A helical protein surface that mixes aromatic, aliphatic and acidic side chains poses a problem of recognition: a partner must cover the nonpolar groups without leaving the carboxylates stripped of water and unpaired. Here the surface belonged to a sigma-70 family RNA polymerase sigma factor from Cryobacterium, and the binder was a nanobody. Every structure and outcome below was computed, and no affinity was measured.

Target sequence: MVTPLTGVSDQQKLMRSMASGSQAAFGLIYDQLSVPTFAICNHYLKSPAAVDEAMCGLWLYVWRNAAMLSGLGGSPWSIIIGTAERHAAYHAQTERLAREADISVVARR

Starting nanobody, numbered sequentially along the chain: EVQLLESGGGEVQPGGSLRLSCAASFWVFFVSGMSWYRQAPGKQREWVSTIQPFGGTQYAESVKGRFTISRDNAKNTLYLQMSSLRAEDTAVYYCAKLRIFSRNPSSPSSVNYWGQGTLVTVKP

Here is the predicted structure of the unmutated complex.
Amino acid sequence: MVTPLTGVSDQQKLMRSMASGSQAAFGLIYDQLSVPTFAICNHYLKSPAAVDEAMCGLWLYVWRNAAMLSGLGGSPWSIIIGTAERHAAYHAQTERLAREADISVVARR
Amino acid sequence: EVQLLESGGGEVQPGGSLRLSCAASFWVFFVSGMSWYRQAPGKQREWVSTIQPFGGTQYAESVKGRFTISRDNAKNTLYLQMSSLRAEDTAVYYCAKLRIFSRNPSSPSSVNYWGQGTLVTVKP
Repeated sequence: MVTPLTGVSDQQKLMRSMASGSQAAFGLIYDQLSVPTFAICNHYLKSPAAVDEAMCGLWLYVWRNAAMLSGLGGSPWSIIIGTAERHAAYHAQTERLAREADISVVARR
Repeated sequence: EVQLLESGGGEVQPGGSLRLSCAASFWVFFVSGMSWYRQAPGKQREWVSTIQPFGGTQYAESVKGRFTISRDNAKNTLYLQMSSLRAEDTAVYYCAKLRIFSRNPSSPSSVNYWGQGTLVTVKP
């Protein structure tokens, strides 16, 4: 099932409301973007703990920087999606090093 | 880093009330459900109540109408208001952060992090 798309004007309105401290606006934004941002994190990260941590970090960043993000041109959803990719890629190096350590232990057998 | 710290436990008479608190990291409340669990001596840890990030509450049948879960996002604090307490409510109570997109919030397998616990004793 496909969630109805929110137009850029409505995206900007929600972002400004969140920037003003609206937790209800955060919930509406999260409801629309949690699945795609989770999918991005899940694409880059192999451990459920890493995915959970990356999602928490991403959405804390969005909440804290809502005013700055709401002032950028273009689609706020596109900006948040791009942020998710950069955030997940950053965490992937940490997960890869841990996974490589586990593979080295197994490979010695 | 997720930190969960419970407080508010103590001794109470039957029929009495207590309010438990759980201090948590800010982002925990926005992206994940939170639960209370309890464990009586010699028994399995049992689910008590869950609150979802922006509303939605669920209660175990044994506590409906007596316990209220709530949270204060400004203080990063989860609460369990317990009323009409009974001897069978005696247990260590645990605050719990659920995994994001957990399928069954009342299942211990959905818990990502546990608090250290706070003891509630209802004297006979």

In the starting model, CDR1 lay against target Q23, F26, Y30, C56, L60 and W63, CDR2 met G27, and CDR3 reached S34, V35, F38, D52 and M55. Each variant was made from, and compared with, the incumbent, the best design so far.

The CDR2 substitution F54->M was predicted to be helpful and was kept. The phenylalanine had rested on target G27, whereas methionine only grazed D31, and binder F30 now reached G27. The flexible chain may have let CDR1 settle against that helix.

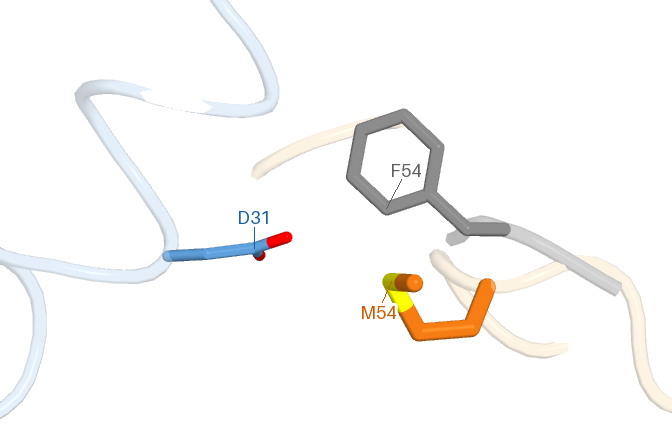
F54->M near target D31, with the old binder laid onto the new pose, the old side chain gray, the new one orange and the target blue. Dashes in these pictures mark polar contacts in a single prediction; some don't hold up in repeat predictions, and the text doesn't count them.

With F30->S in CDR1, predicted affinity was lower. The ring had covered target Q23, F26 and G27, while serine reached only F26, probably leaving nonpolar surface exposed.

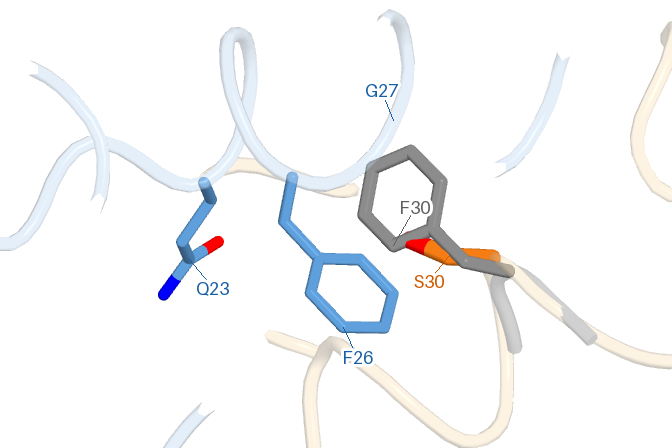
F30->S with target Q23, F26 and G27.

I100->A, in CDR3, came out far behind in the prediction. Isoleucine had fitted against target F38, D52 and M55, with its backbone hydrogen-bonded to D52. The alanine variant could not be placed reliably, suggesting that a methyl group was too small to anchor the loop.

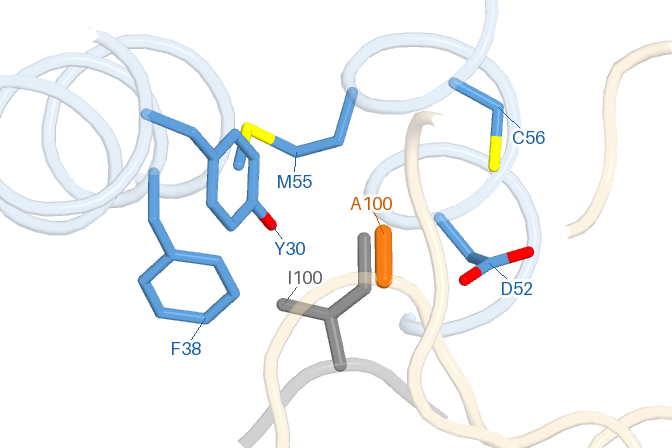
I100->A with target Y30, F38, D52, M55 and C56.

The variant carrying F26->W in CDR1 was predicted to bind more tightly and became the incumbent. Tryptophan kept the phenylalanine's target partners, Q23, F26 and W63, although binder N112 lost its hydrogen bond to target D52. The larger indole plausibly covered this aromatic patch more fully.

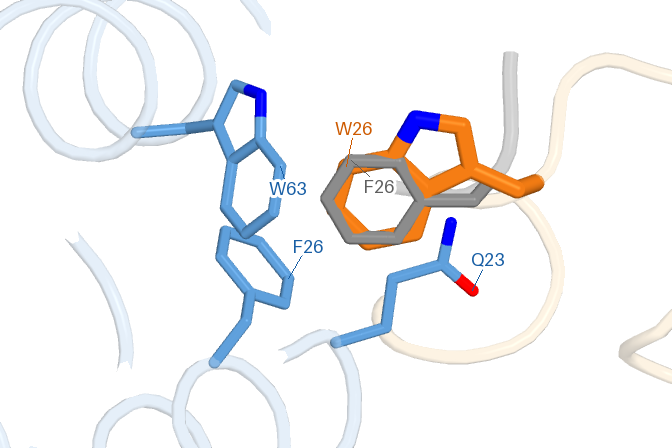
Binder F26->W with target Q23, F26 and W63.

I100->R was predicted to be very harmful. The isoleucine's contacts with target F38, D52 and M55 gave way to an uncertain binding mode. Arginine can pair with aspartate, but its long, charged side chain apparently did not suit this partly nonpolar space.

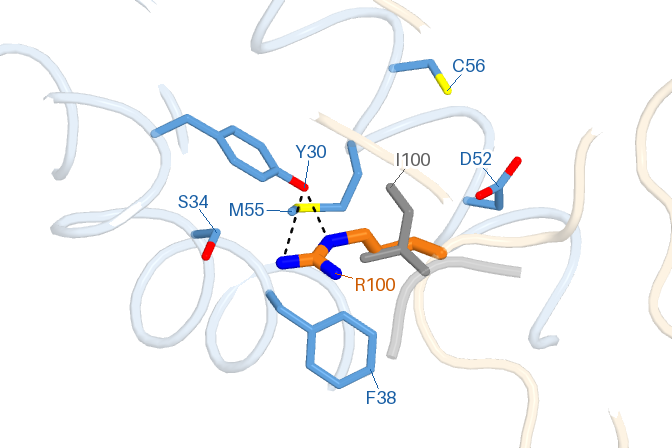
I100->R with target residues including F38, D52 and M55.

The CDR3 substitution L98->I was predicted to be harmless but no improvement, so leucine stayed. Both isomers only brushed target D52. Binder R99 gained contact with D52 and N112 regained its hydrogen bond, while I100 lost target F38, shifts that may have offset one another.

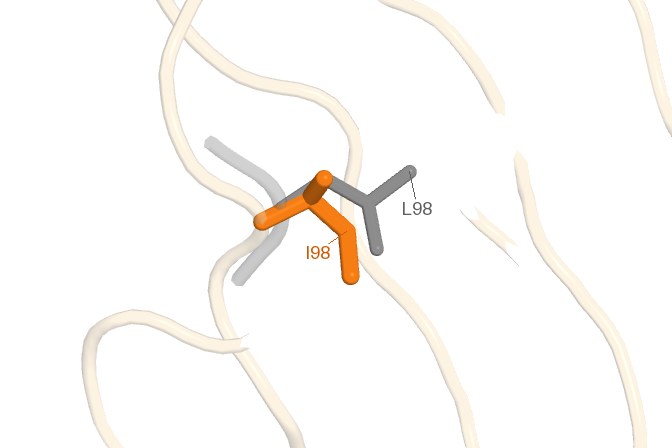
L98->I, with no target residue near enough to draw.

After V31->S in CDR1, the nanobody was predicted to bind much more weakly. Valine had lain against target F26 and Y30, with a backbone hydrogen bond to Y30. Serine yielded no dependable complex, perhaps because a small hydroxyl-bearing chain replaces branched hydrocarbon poorly beside aromatic rings.

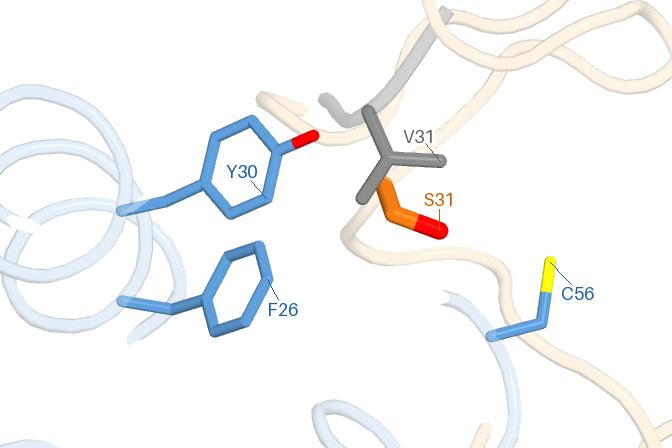
V31->S with target F26, Y30 and C56.

R99->Q, in CDR3, left predicted affinity far lower. Arginine had leaned on target P48, whereas glutamine only skimmed P48 and D52. Binder N112 recovered its hydrogen bond, but I100 lost target F38. Arginine's reach, and its positive charge near an aspartate, may both have mattered.

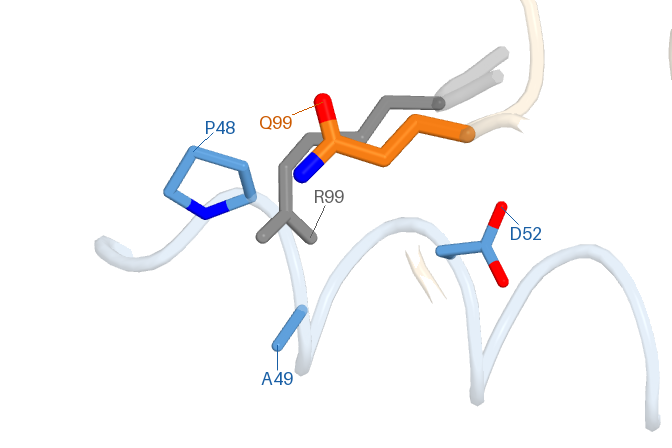
R99->Q with target P48, A49 and D52.

The W26->L variant was predicted to bind far worse. Leucine retained target W63 but gave up Q23 and F26, and the return of binder N112's hydrogen bond did not compensate. Hydrophobicity without the breadth of a ring seemed insufficient.

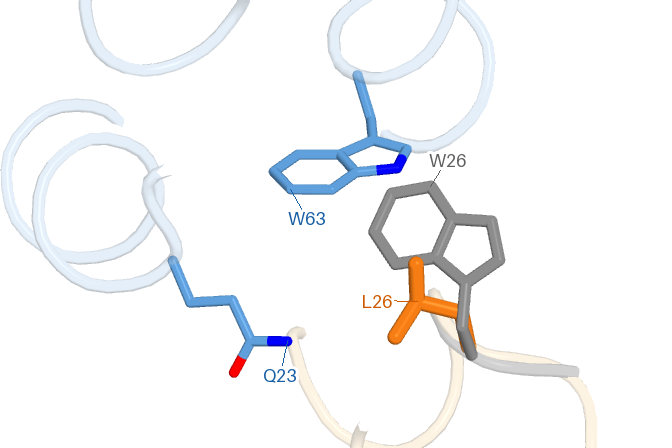
W26->L with target Q23 and W63, the old binder laid onto the new pose.

W26->G fell far behind the incumbent in the prediction. With no side chain left to meet target Q23, F26 and W63, the nanobody had no trustworthy placement. Glycine may also have loosened the loop.

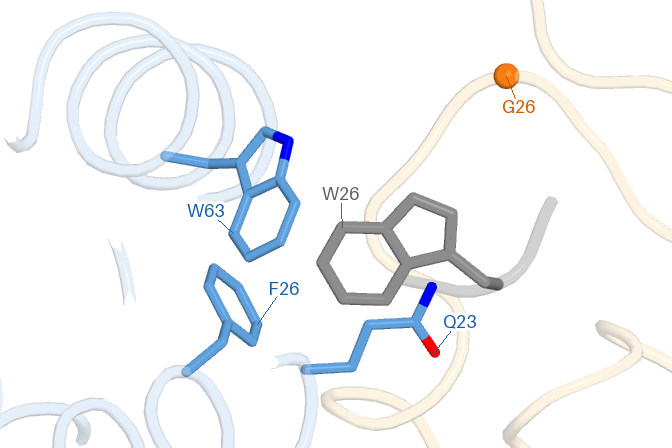
W26->G with target Q23, F26 and W63, the variant laid onto the earlier design's pose.

In CDR3, N112->Y was predicted to be strongly harmful. Asparagine had made only glancing contact with target D52, while tyrosine pressed against both A49 and D52. The added contact did not explain the loss, although a bulky ring might have hindered solvation of the carboxylate.

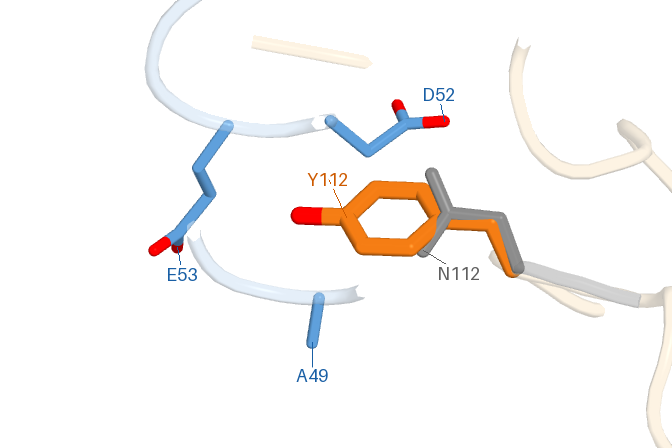
N112->Y with target A49, D52 and E53.

For I100->P, predicted affinity was much lower, and no convincing arrangement emerged. Proline lacks isoleucine's reach toward target F38 and M55, as well as the amide hydrogen that a backbone donates to a partner such as D52. Either deficit, or its restricted geometry, could have been responsible.

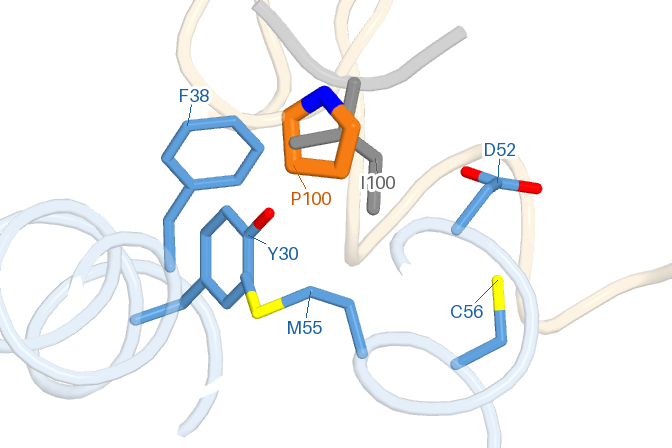
I100->P with target Y30, F38, D52, M55 and C56.

The L98->Y variant was predicted to bind more weakly. Like leucine, tyrosine scarcely met target D52. Binder R99 gained contact with D52, and N112 met target A49 and hydrogen-bonded to D52, but I100 lost its packing against F38 and D52. The ring probably acted indirectly, by reshaping CDR3.

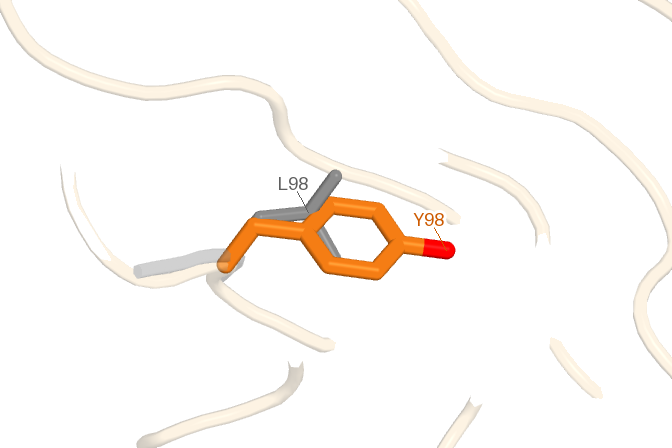
L98->Y, with no target residue within drawing distance.

With V31->Y, the design was predicted to bind far worse. Valine's fit against target F26 and Y30 was replaced by an unresolved interface. Taken with the serine result, this suggested a space suited to a compact nonpolar group.

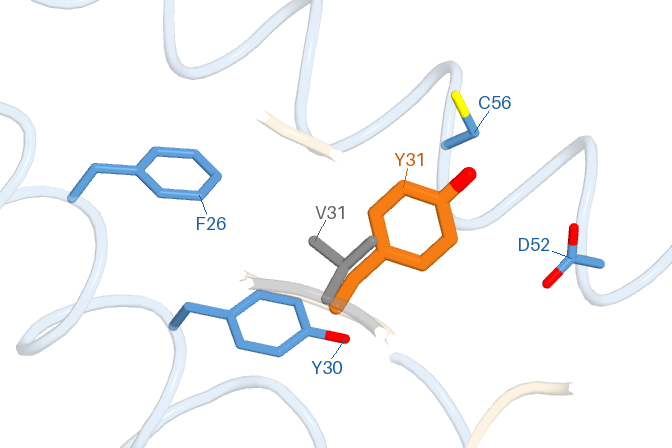
V31->Y with target F26, Y30, D52 and C56.

F101->T, in CDR3, came out a long way behind in the prediction. Phenylalanine had spanned target S34, V35 and F38. Threonine kept F38 but otherwise met P48 and V51, with a backbone hydrogen bond to D52. These new contacts apparently could not replace the ring's coverage.

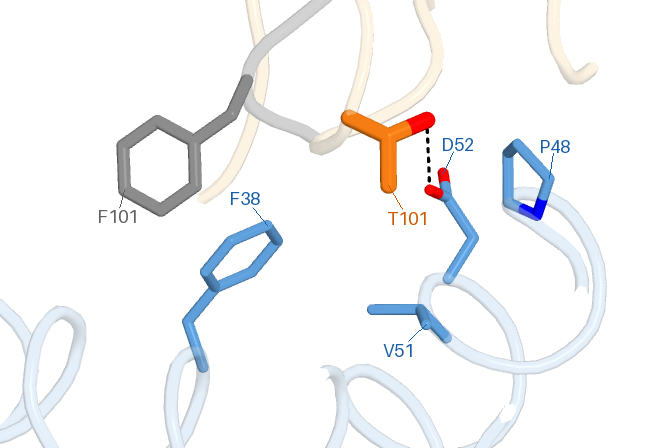
F101->T with target F38, P48, V51 and D52, the old binder laid onto the new pose.

At the same position, F101->W was predicted to be harmful, though less severely. Tryptophan met the same target residues, S34, V35 and F38, so the contacts offered no explanation. The indole may simply have fitted less comfortably.

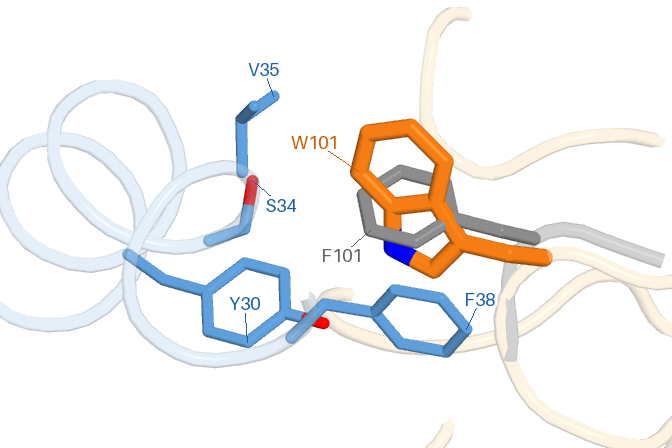
F101->W with target Y30, S34, V35 and F38.

The CDR2 substitution P53->K came out ahead in the prediction and was retained. Proline had made no consistent target contact, whereas lysine lay along target Y30 and formed a salt bridge with D31. Its methylene chain and charged tip plausibly suited these adjacent aromatic and acidic residues. Elsewhere, binder R99 gained contact with target D52, and V31 lost target F26.

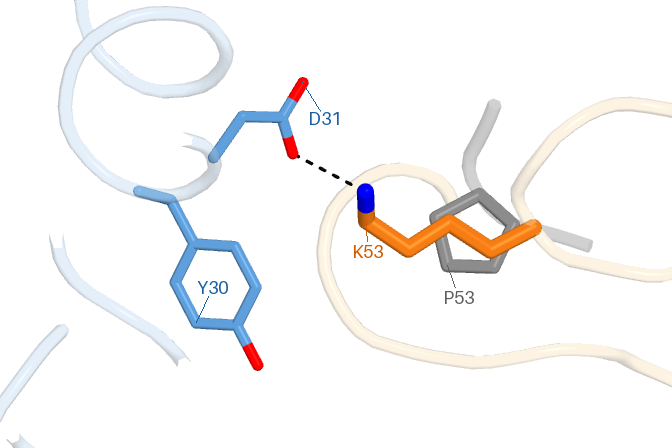
P53->K with target Y30 and D31.

The best design of the series thus carried F26->W, P53->K and F54->M. It was predicted to bind far better than the start, and its interface was modelled with confidence.

Final sequence: EVQLLESGGGEVQPGGSLRLSCAASWWVFFVSGMSWYRQAPGKQREWVSTIQKMGGTQYAESVKGRFTISRDNAKNTLYLQMSSLRAEDTAVYYCAKLRIFSRNPSSPSSVNYWGQGTLVTVKP

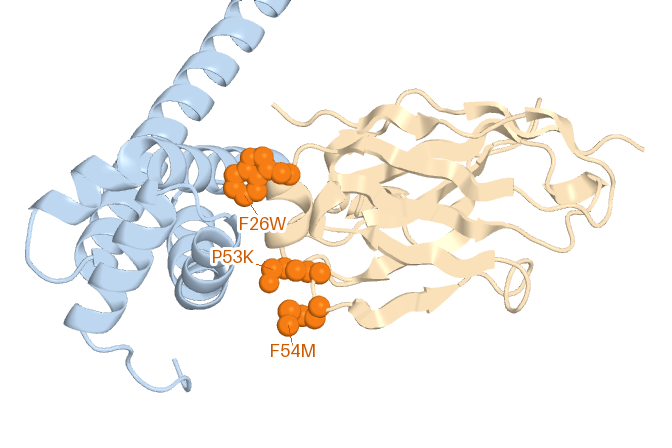
The final complex, with the target pale blue, the binder pale orange and side chains that differ from the start as orange spheres.

The predictions favored nonpolar side chains matched in size to each patch. In CDR1, that meant tryptophan at position 26 against target Q23, F26 and W63, phenylalanine at 30 over the neighboring helix surface, and compact valine at 31 beside target Y30. In CDR3, it meant isoleucine at 100 against target F38 and M55, its backbone free to bond to D52, and phenylalanine at 101 across S34, V35 and F38. Methionine was preferred to phenylalanine at the peripheral position 54.

They also favored positive groups near the target's aspartates, with binder K53 at D31 and R99 beside P48 and D52. Binder K97 formed a salt bridge with D52, and W27 covered target F26, C56 and L60, but neither was varied. The changes to avoid, by these predictions, were smaller side chains at binder positions 26, 30, 99, 100 and 101, arginine or proline at 100, serine at 31, tyrosine at 31, 98 or 112, and tryptophan at 101.